Engineer: The target is a mobilization protein from Bacillota, possibly just one domain of it.

Target sequence: MADVVFSVKMNQETRDRLTKLVERSGMSTKDFLAQMVMHHEINQIRSVGPVKELDELHRHLYKIEDICVRLVRSRNGEATVSEGSAQVAELQATVKRLKRERNELASQLAAHTSEFEKYGLEEW

Starting minibinder sequence: SEEEAEKLRERSEEDKELIRKLEEEREELEKFIEEGSKNTSFPQNLWNERKESLEEFVEKLEKLIEKLEKSQ

This is the structural model for those sequences.
């Protein structure tokens, strides 16, 4: 396929940063830009994939934790010994454990992503 | 006193709203687990480990909500 000319106006600061990056890469500008387009497409897949799912899970767990704290505060004013209060505390402990597991999963996914980039566009 | 009775009623209504919100979050977690089981972006082995913990948590949450509703 034949090459085409692509021209764009850029502010000077952005142009200088691009020039520095191309120089550091040791690639031609053409190859550098092709690589950037490919990396952007890969990052968009990741933004829809596991990172998005981890963010969603985090939001659910955070909301549940907030509700549990509010329930404990509300019931402390009733001056009652309640099994519900003990179970809310147990649920809070479970939320903390799930948040740690989520963070571990994020670390495992980051390791897989780094290996993927090292070997190119291999399936993960 | 009327002031004390009003404070108890306000606390009761806050509890009801918090329990309703907790039920909503339980439903959202169940949807999250269901969607992940059908089509997840996670590697399967990593998902399976987390899925089991999430299902146990949802079960505990269901039981807690039932007990909170009874204590009202």
């Amino acid at each position: 396929m034949a090459d085409v000319v692509f021209s764009v106006k850029m502010n000077q600061e952005t142009r200088d940063r691009l020039t520095k990056l191309v120089e550091r890469s040791g690639m031609s500008t053409k190859d550098f830009l092709a690589q950037m387009v490919m990396h952007h497409e890969i990052n968009q897949i990741r933004s829809v994939g596991p990172v998005k799912e981890l963010d969603e899970l985090h939001r659910h767990l955070y909301k549940i934790e907030d509700i549990c704290v509010r329930l404990v505060r509300s019931r402390n004013g009733e001056a009652t010994v309640s099994e519900g209060s003990a179970q809310v505390a147990e649920l809070q402990a479970t939320v903390k454990r799930l948040k740690r597991e989520r963070n571990e999963l994020a670390s495992q996914l980051a390791a897989h992503t780094s290996e993927f980039e090292k070997y190119g566009l291999e399936e993960w | 006193s009327e002031e004390e009775a009003e404070k108890l009623r306000e606390r009761s209504e806050e509890d009801k709203e918090l329990i309703r919100k907790l039920e909503e979050e339980r439903e959202e977690l169940e949807k999250f687990i269901e969607e992940g089981s059908k089509n997840t972006s996670f590697p399967q082995n990593l998902w399976n480990e987390r899925k089991e913990s999430l299902e146990e948590f949802v079960e505990k949450l269901e039981k807690l909500i039932e007990k909170l509703e009874k204590s009202q």

All structures and binding outcomes here are computed rather than measured.

Does Leu18Phe in the binder strengthen binding over the starting design?

Analyst: No, predicted binding weakens sharply. Leu18, on the binder's first helix, rests against target Ile67, Arg70 and Leu71. The mutant has no reliable bound pose, so perhaps the larger, rigid ring fits poorly in these surroundings.

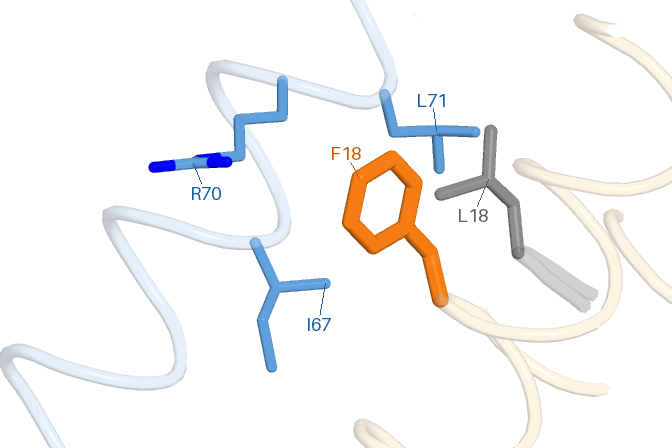
Leu18Phe beside target Ile67, Arg70 and Leu71, with the old side chain gray, the new one orange and target residues blue. These views use one predicted model apiece and draw its polar contacts as dashes; the discussion ignores those that don't recur across predictions.

Engineer: Would you expect Phe32Arg to destabilise the complex?

Analyst: Yes, it is likely much less stable. Phe32, further along the first helix, lies against target Glu53, Glu56 and Leu57. Arginine might seem suited to the glutamates, but no convincing complex forms. Its charge may be unwelcome beside the leucine.

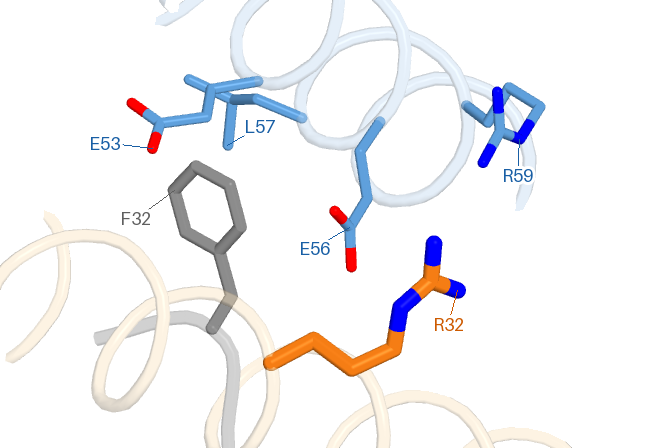
Phe32Arg laid onto the earlier pose, with target Glu53, Glu56, Leu57 and Arg59.

Engineer: How should Leu68Ile rank against the starting design?

Analyst: Below it in predicted binding. Near the end of the binder's second helix, Leu68 grazes target Leu71 and Arg75, while isoleucine grazes Leu71 and Leu91. Binder Phe57 loses target Leu91 and Thr94, though other contacts appear. Branching near the backbone may shift how the helix sits.

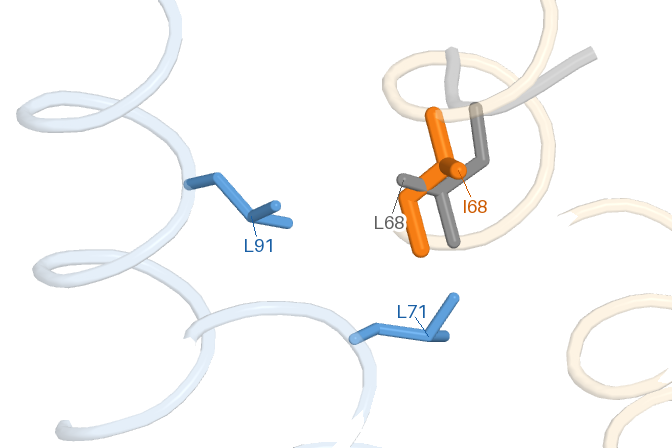
Leu68Ile with target Leu71 and Leu91, the old binder laid onto the new pose.

Engineer: Does Lys21Leu + Leu22Gln + Leu46Gly strengthen binding?

Analyst: No, predicted binding falls steeply, with no dependable pose. The mutant removes a positive charge near target Arg70, but also makes binder Leu22 polar where it meets target Ile67, and strips the side chain lying on target Leu105 and Gln108. Lost hydrophobic packing is a plausible cause.

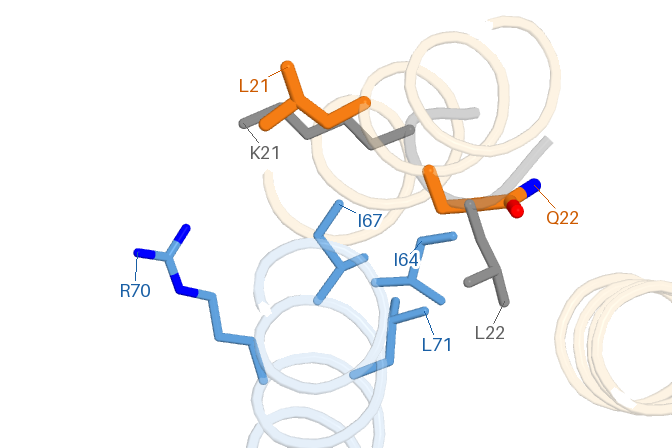
Leu22Gln and Lys21Leu with target Ile64, Ile67, Arg70 and Leu71.

Engineer: Would you expect Phe42His + Pro43Leu to destabilise the complex?

Analyst: Yes, severely, according to the prediction. In the loop between the binder's helices, Phe42 contacts target Glu53, Leu54, Leu105 and Leu109, and Pro43 also meets Leu109. The mutant cannot be placed with confidence. Histidine is more polar, and losing proline may loosen the loop; either could matter.

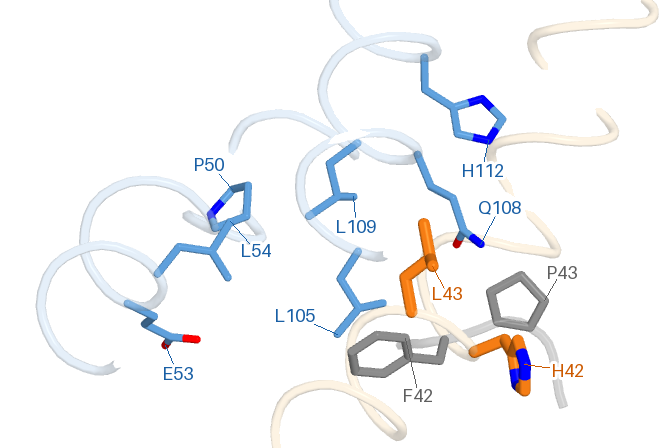
Phe42His + Pro43Leu with target Glu53, Leu54, Leu105 and Leu109.

Engineer: Where does Glu25Ile rank?

Analyst: Far below the starting design in predicted binding. Binder Glu25, on the first helix, hydrogen-bonds to target His60 and lies along Lys63 and Ile64. Isoleucine gives no reliable pose, suggesting that this site needs a long side chain with a polar tip.

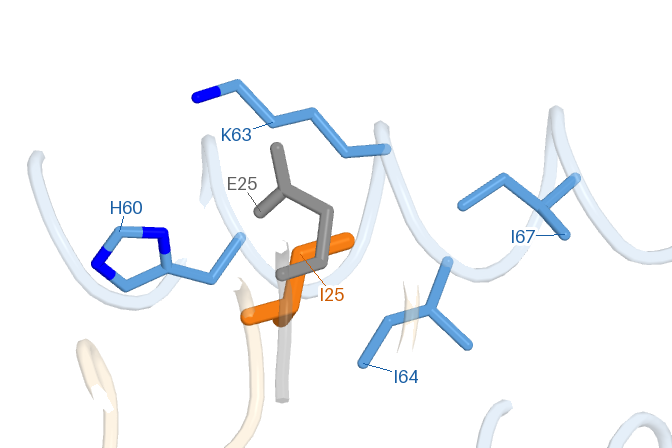
Glu25Ile with target His60, Lys63, Ile64 and Ile67.

Engineer: Does Leu18Phe + Lys21Glu + Gly36Ser bring stronger binding?

Analyst: Yes, stronger binding is predicted, and this becomes the best design so far. Binder Glu21 forms a salt bridge with target Arg70, where lysine put like charges together, and touches Ile67. Phe18 lies on target Arg70, Leu71 and Ser74. Ser36 brushes target Glu53, whereas glycine had no steady contact. Since Leu18Phe alone scores badly, the ring seems to depend on its companions, plausibly the charge reversal, though that mutation isn't isolated.

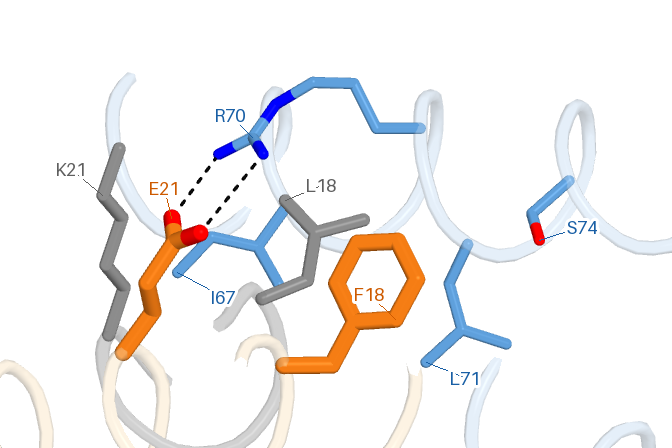
Leu18Phe and Lys21Glu with target Ile67, Arg70, Leu71 and Ser74.

Engineer: Would you expect Phe32Ala to destabilise that complex?

Analyst: No, stability likely stays about the same, and Phe32 is kept. The ring covers target Glu53, Glu56, Leu57 and now His60; alanine only skims the last two. Binder Trp47 picks up target Leu57, perhaps compensating. The earlier arginine result may therefore reflect what arginine adds more than the missing ring.

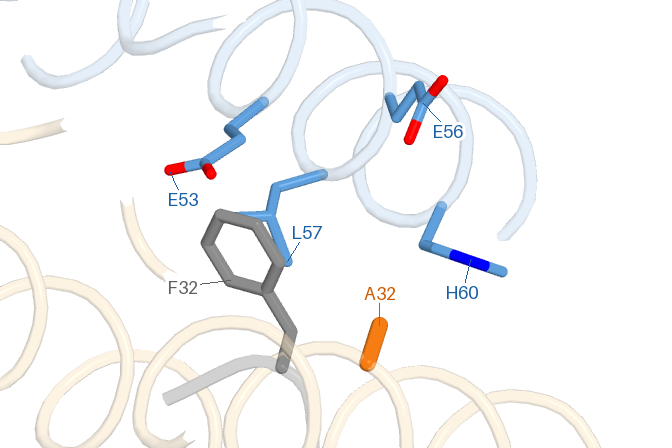
Phe32Ala with target Glu53, Glu56, Leu57 and His60.

Engineer: How should Glu21Asp rank against the best design so far?

Analyst: About level in predicted binding, so Glu21 stays. The shorter aspartate keeps both the salt bridge to target Arg70 and the contact with Ile67. Charge appears to matter more than length here.

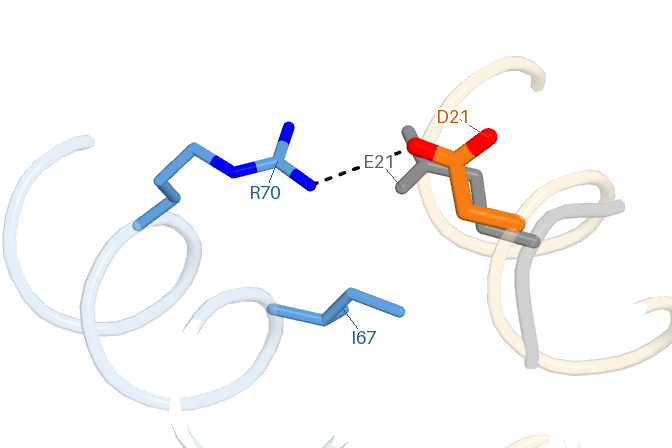
Glu21Asp with target Ile67 and Arg70.

Engineer: Does Arg50Ile + Phe57Gly strengthen binding?

Analyst: Yes, predicted binding improves, and both second-helix mutations carry forward. Binder Arg50 only grazes target Glu101 and Leu105, whereas isoleucine settles against Arg102 and Leu105. Gly57 gives up the ring's broad contact with target Leu61, Ile64, Leu91, Thr94, Val95 and Leu98, retaining only slight contact with Leu91 and Thr94. Meanwhile binder Lys60 and Lys67 gain salt bridges to target Glu90 and Glu83. Removing bulk may let the helix reseat, but neither mutation can be credited alone.

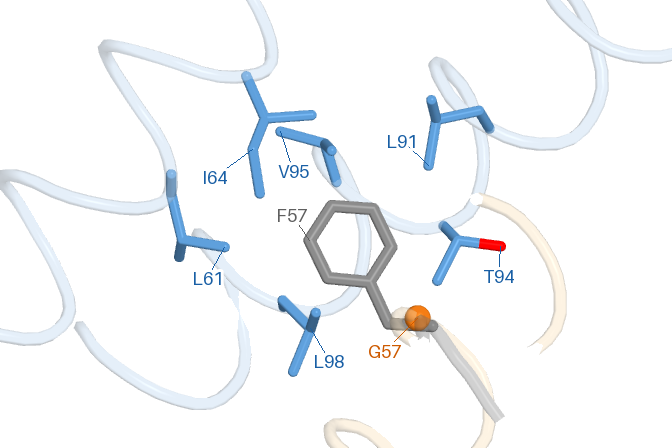
Phe57Gly with target Leu61, Ile64, Leu91, Thr94, Val95 and Leu98.

Engineer: Would you expect Phe42Ile + Leu54His + Gly57Asp to destabilise the complex?

Analyst: Yes, it is likely strongly destabilised, and no trustworthy pose emerges. The binder loses its loop ring against target Pro50, Glu53 and Leu54, puts a polar histidine by target Leu98, and brings a charge near target Leu91. Each could disrupt a largely hydrophobic contact.

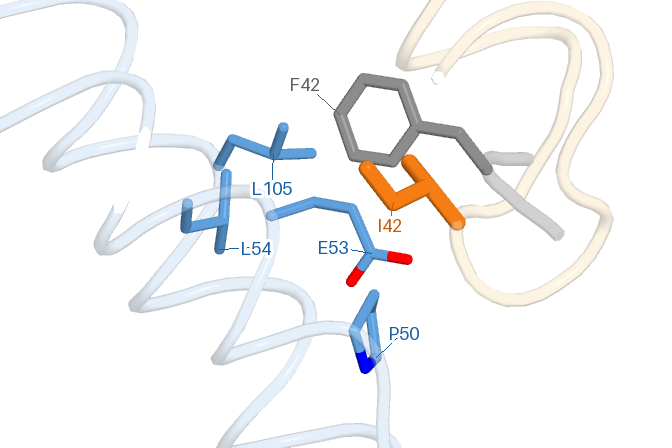
Phe42Ile with target Pro50, Glu53, Leu54 and Leu105.

Engineer: Where does Glu21Asp + Phe42Tyr + Leu68Arg rank?

Analyst: Far below the best design so far in predicted binding, without a credible pose. Asp21 was tolerated earlier, so suspicion falls on the others. Tyr42 adds a hydroxyl to the ring beside target Pro50 and Leu54, and Arg68 brings positive charge near target Leu71 and Arg75.

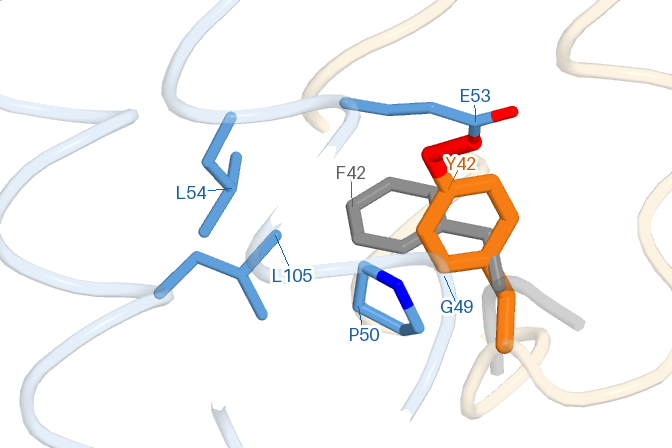
Phe42Tyr with target Gly49, Pro50, Glu53, Leu54 and Leu105.

Engineer: Does Arg11Glu + Ile50Tyr + Ser53Val give stronger binding?

Analyst: No, predicted binding weakens. Binder Arg11 has a salt bridge to target Glu78, while Glu11 makes no steady contact. Val53 touches target Arg97 and Leu98 but loses serine's hydrogen bond to Glu101. Tyr50 trades target Leu105 for Leu57, Leu98 and Glu101, and hydrogen-bonds to the Leu98 backbone. That extra packing apparently doesn't repay the losses.

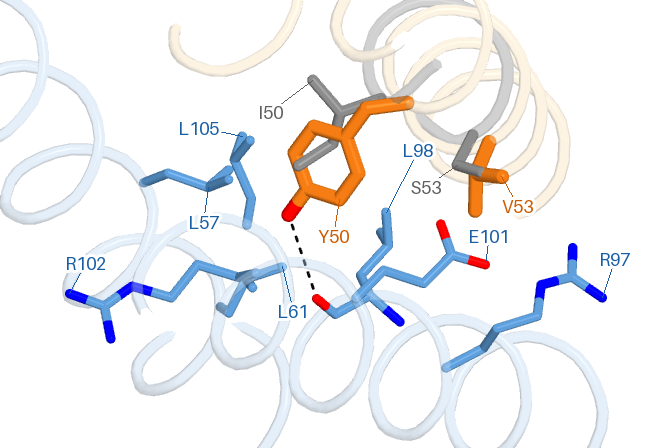
Ile50Tyr and Ser53Val with target Leu57, Arg97, Leu98, Glu101, Arg102 and Leu105.

Engineer: Would you expect Glu25Asp to destabilise the complex?

Analyst: Yes, it is likely far less stable, with no well-defined pose. Binder Glu25 here lies along target Lys63 and Ile64. Aspartate keeps the charge but is one carbon shorter. Together with the isoleucine result, that suggests reach matters at this position.

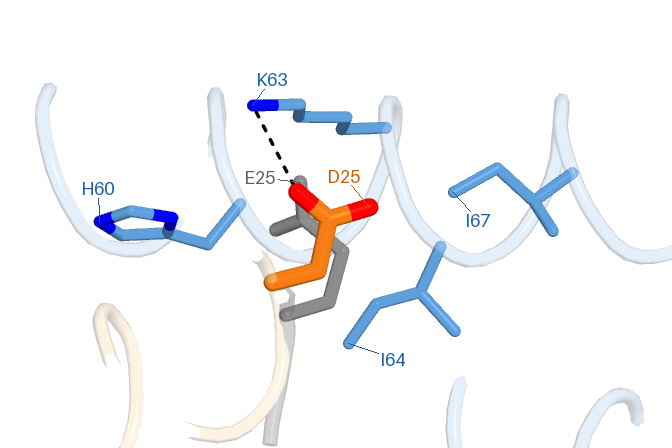
Glu25Asp with target His60, Lys63, Ile64 and Ile67.

Engineer: How should Lys60Thr rank?

Analyst: Above the best design so far in predicted binding, so it takes over. On the binder's second helix, threonine replaces lysine's salt bridge to target Glu90 with a hydrogen bond, keeps contact with Leu91 and adds Gln87. Binder Glu25 also regains its hydrogen bond to target His60. A compact polar side chain may fit more closely than a long, flexible one.

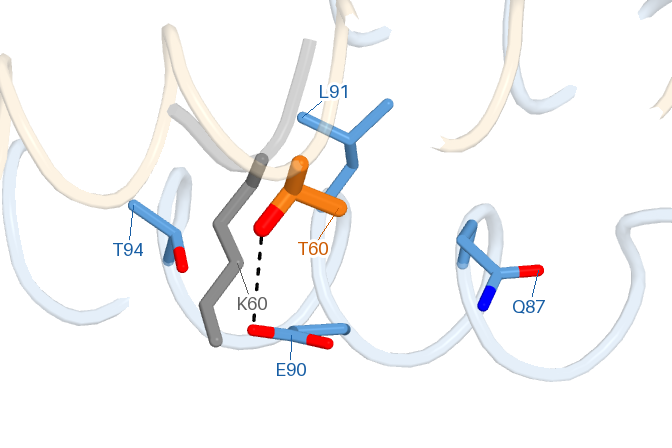
Lys60Thr with target Gln87, Glu90, Leu91 and Thr94.

Engineer: Does Glu28Gln + Phe32His strengthen binding?

Analyst: No, predicted binding drops sharply and the pose becomes uncertain. Binder Glu28 only brushes target His60, while Phe32 covers Glu53, Glu56, Leu57 and His60. With alanine tolerated earlier and arginine not, polar bulk at position 32 may be the trouble, though the lost charge at 28 could contribute.

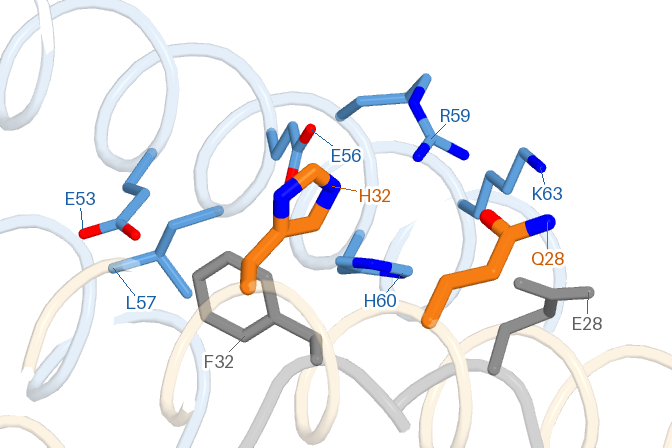
Phe32His and Glu28Gln laid onto the earlier pose, with target Glu53, Glu56, Leu57, Arg59 and His60.

Engineer: Would you expect Phe18Leu + Glu21Lys to destabilise the complex?

Analyst: Yes, it is likely greatly destabilised, with no reliable pose. Restoring these starting residues removes the binder's ring from target Arg70, Leu71 and Ser74, and swaps the Arg70 salt bridge for likely repulsion. That supports the value of the pair without separating its members.

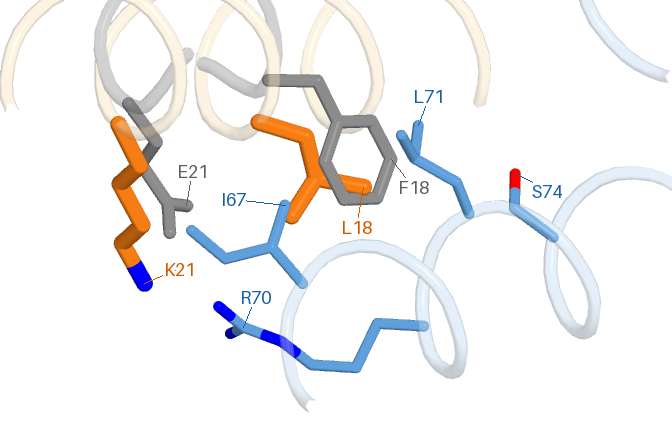
Phe18Leu and Glu21Lys with target Ile67, Arg70, Leu71 and Ser74.

Engineer: Where does Leu29Ile + Leu61Lys rank?

Analyst: Far lower in predicted binding, with no convincing complex. Binder Leu29 rests on target His60, and binder Leu61 on target Leu91. A lysine charge against that leucine seems the likelier problem, but isoleucine's different shape could also interfere.

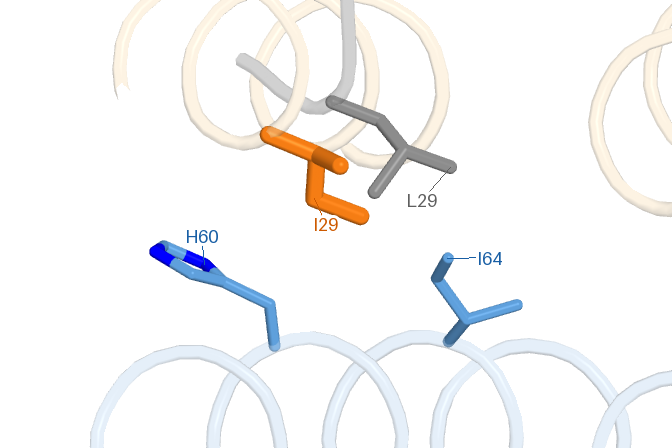
Leu29Ile with target His60 and Ile64.

Engineer: Does Asp15Gln + Ser53Phe bring stronger binding?

Analyst: No, predicted binding is much weaker, and no pose is dependable. Binder Asp15 forms a salt bridge with target Arg75, and binder Ser53 hydrogen-bonds to target Arg97 and Glu101. Glutamine lacks the charge, while phenylalanine lacks the hydroxyl and may crowd the site.

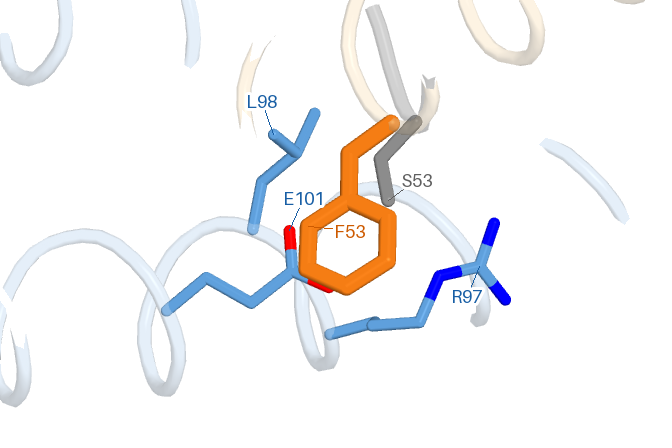
Ser53Phe laid onto the earlier pose, with target Arg97, Leu98 and Glu101.

Engineer: Which design comes out best overall?

Analyst: The one carrying Leu18Phe + Lys21Glu + Gly36Ser + Arg50Ile + Phe57Gly + Lys60Thr. It is predicted to bind far better than the start, with a confidently modelled interface.

Final sequence: SEEEAEKLRERSEEDKEFIRELEEEREELEKFIEESSKNTSFPQNLWNEIKESLEEGVETLEKLIEKLEKSQ

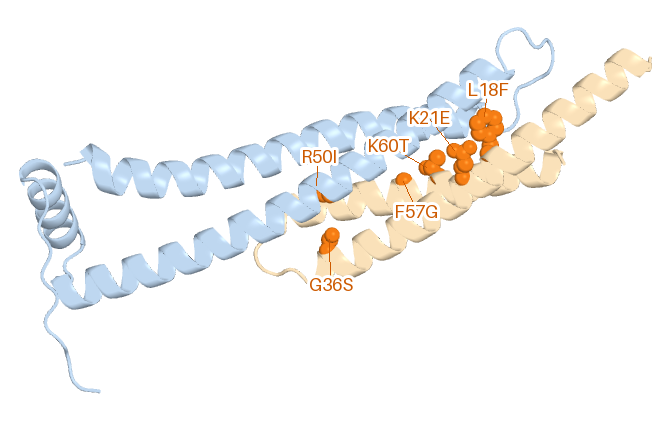
The whole final complex, with the target pale blue, the binder pale orange and side chains that differ from the start as orange spheres.

Engineer: What does this target want from a binder?

Analyst: On the binder's first helix, the predictions favor complementary charges: Arg11 for target Glu78, Asp15 for target Arg75, and either acidic residue at 21 for target Arg70. Phe18 suits target Arg70, Leu71 and Ser74 in designs that also have that acid. Position 25 wants glutamate's length and polarity beside target His60, Lys63 and Ile64.

They also favor keeping hydrophobic contacts: binder Leu22 on target Ile67, loop residues Phe42 and Pro43 with Leu46 and Ile50 around target Leu105, binder Leu54 on target Leu98, and binder Leu61 on target Leu91. Small polar residues suit the second helix, with Ser53 facing target Arg97 and Glu101, and Thr60 facing target Glu90. Much of this evidence comes from combined mutations, so individual roles remain inferences.

The predictions argue against like charge near target Arg70, shortening Glu25, replacing Phe42, and putting large polar or charged groups at 32 or against the target's leucines. Bulk is not automatically useful: the ring at 32 can give way to alanine, and the best design has glycine at 57.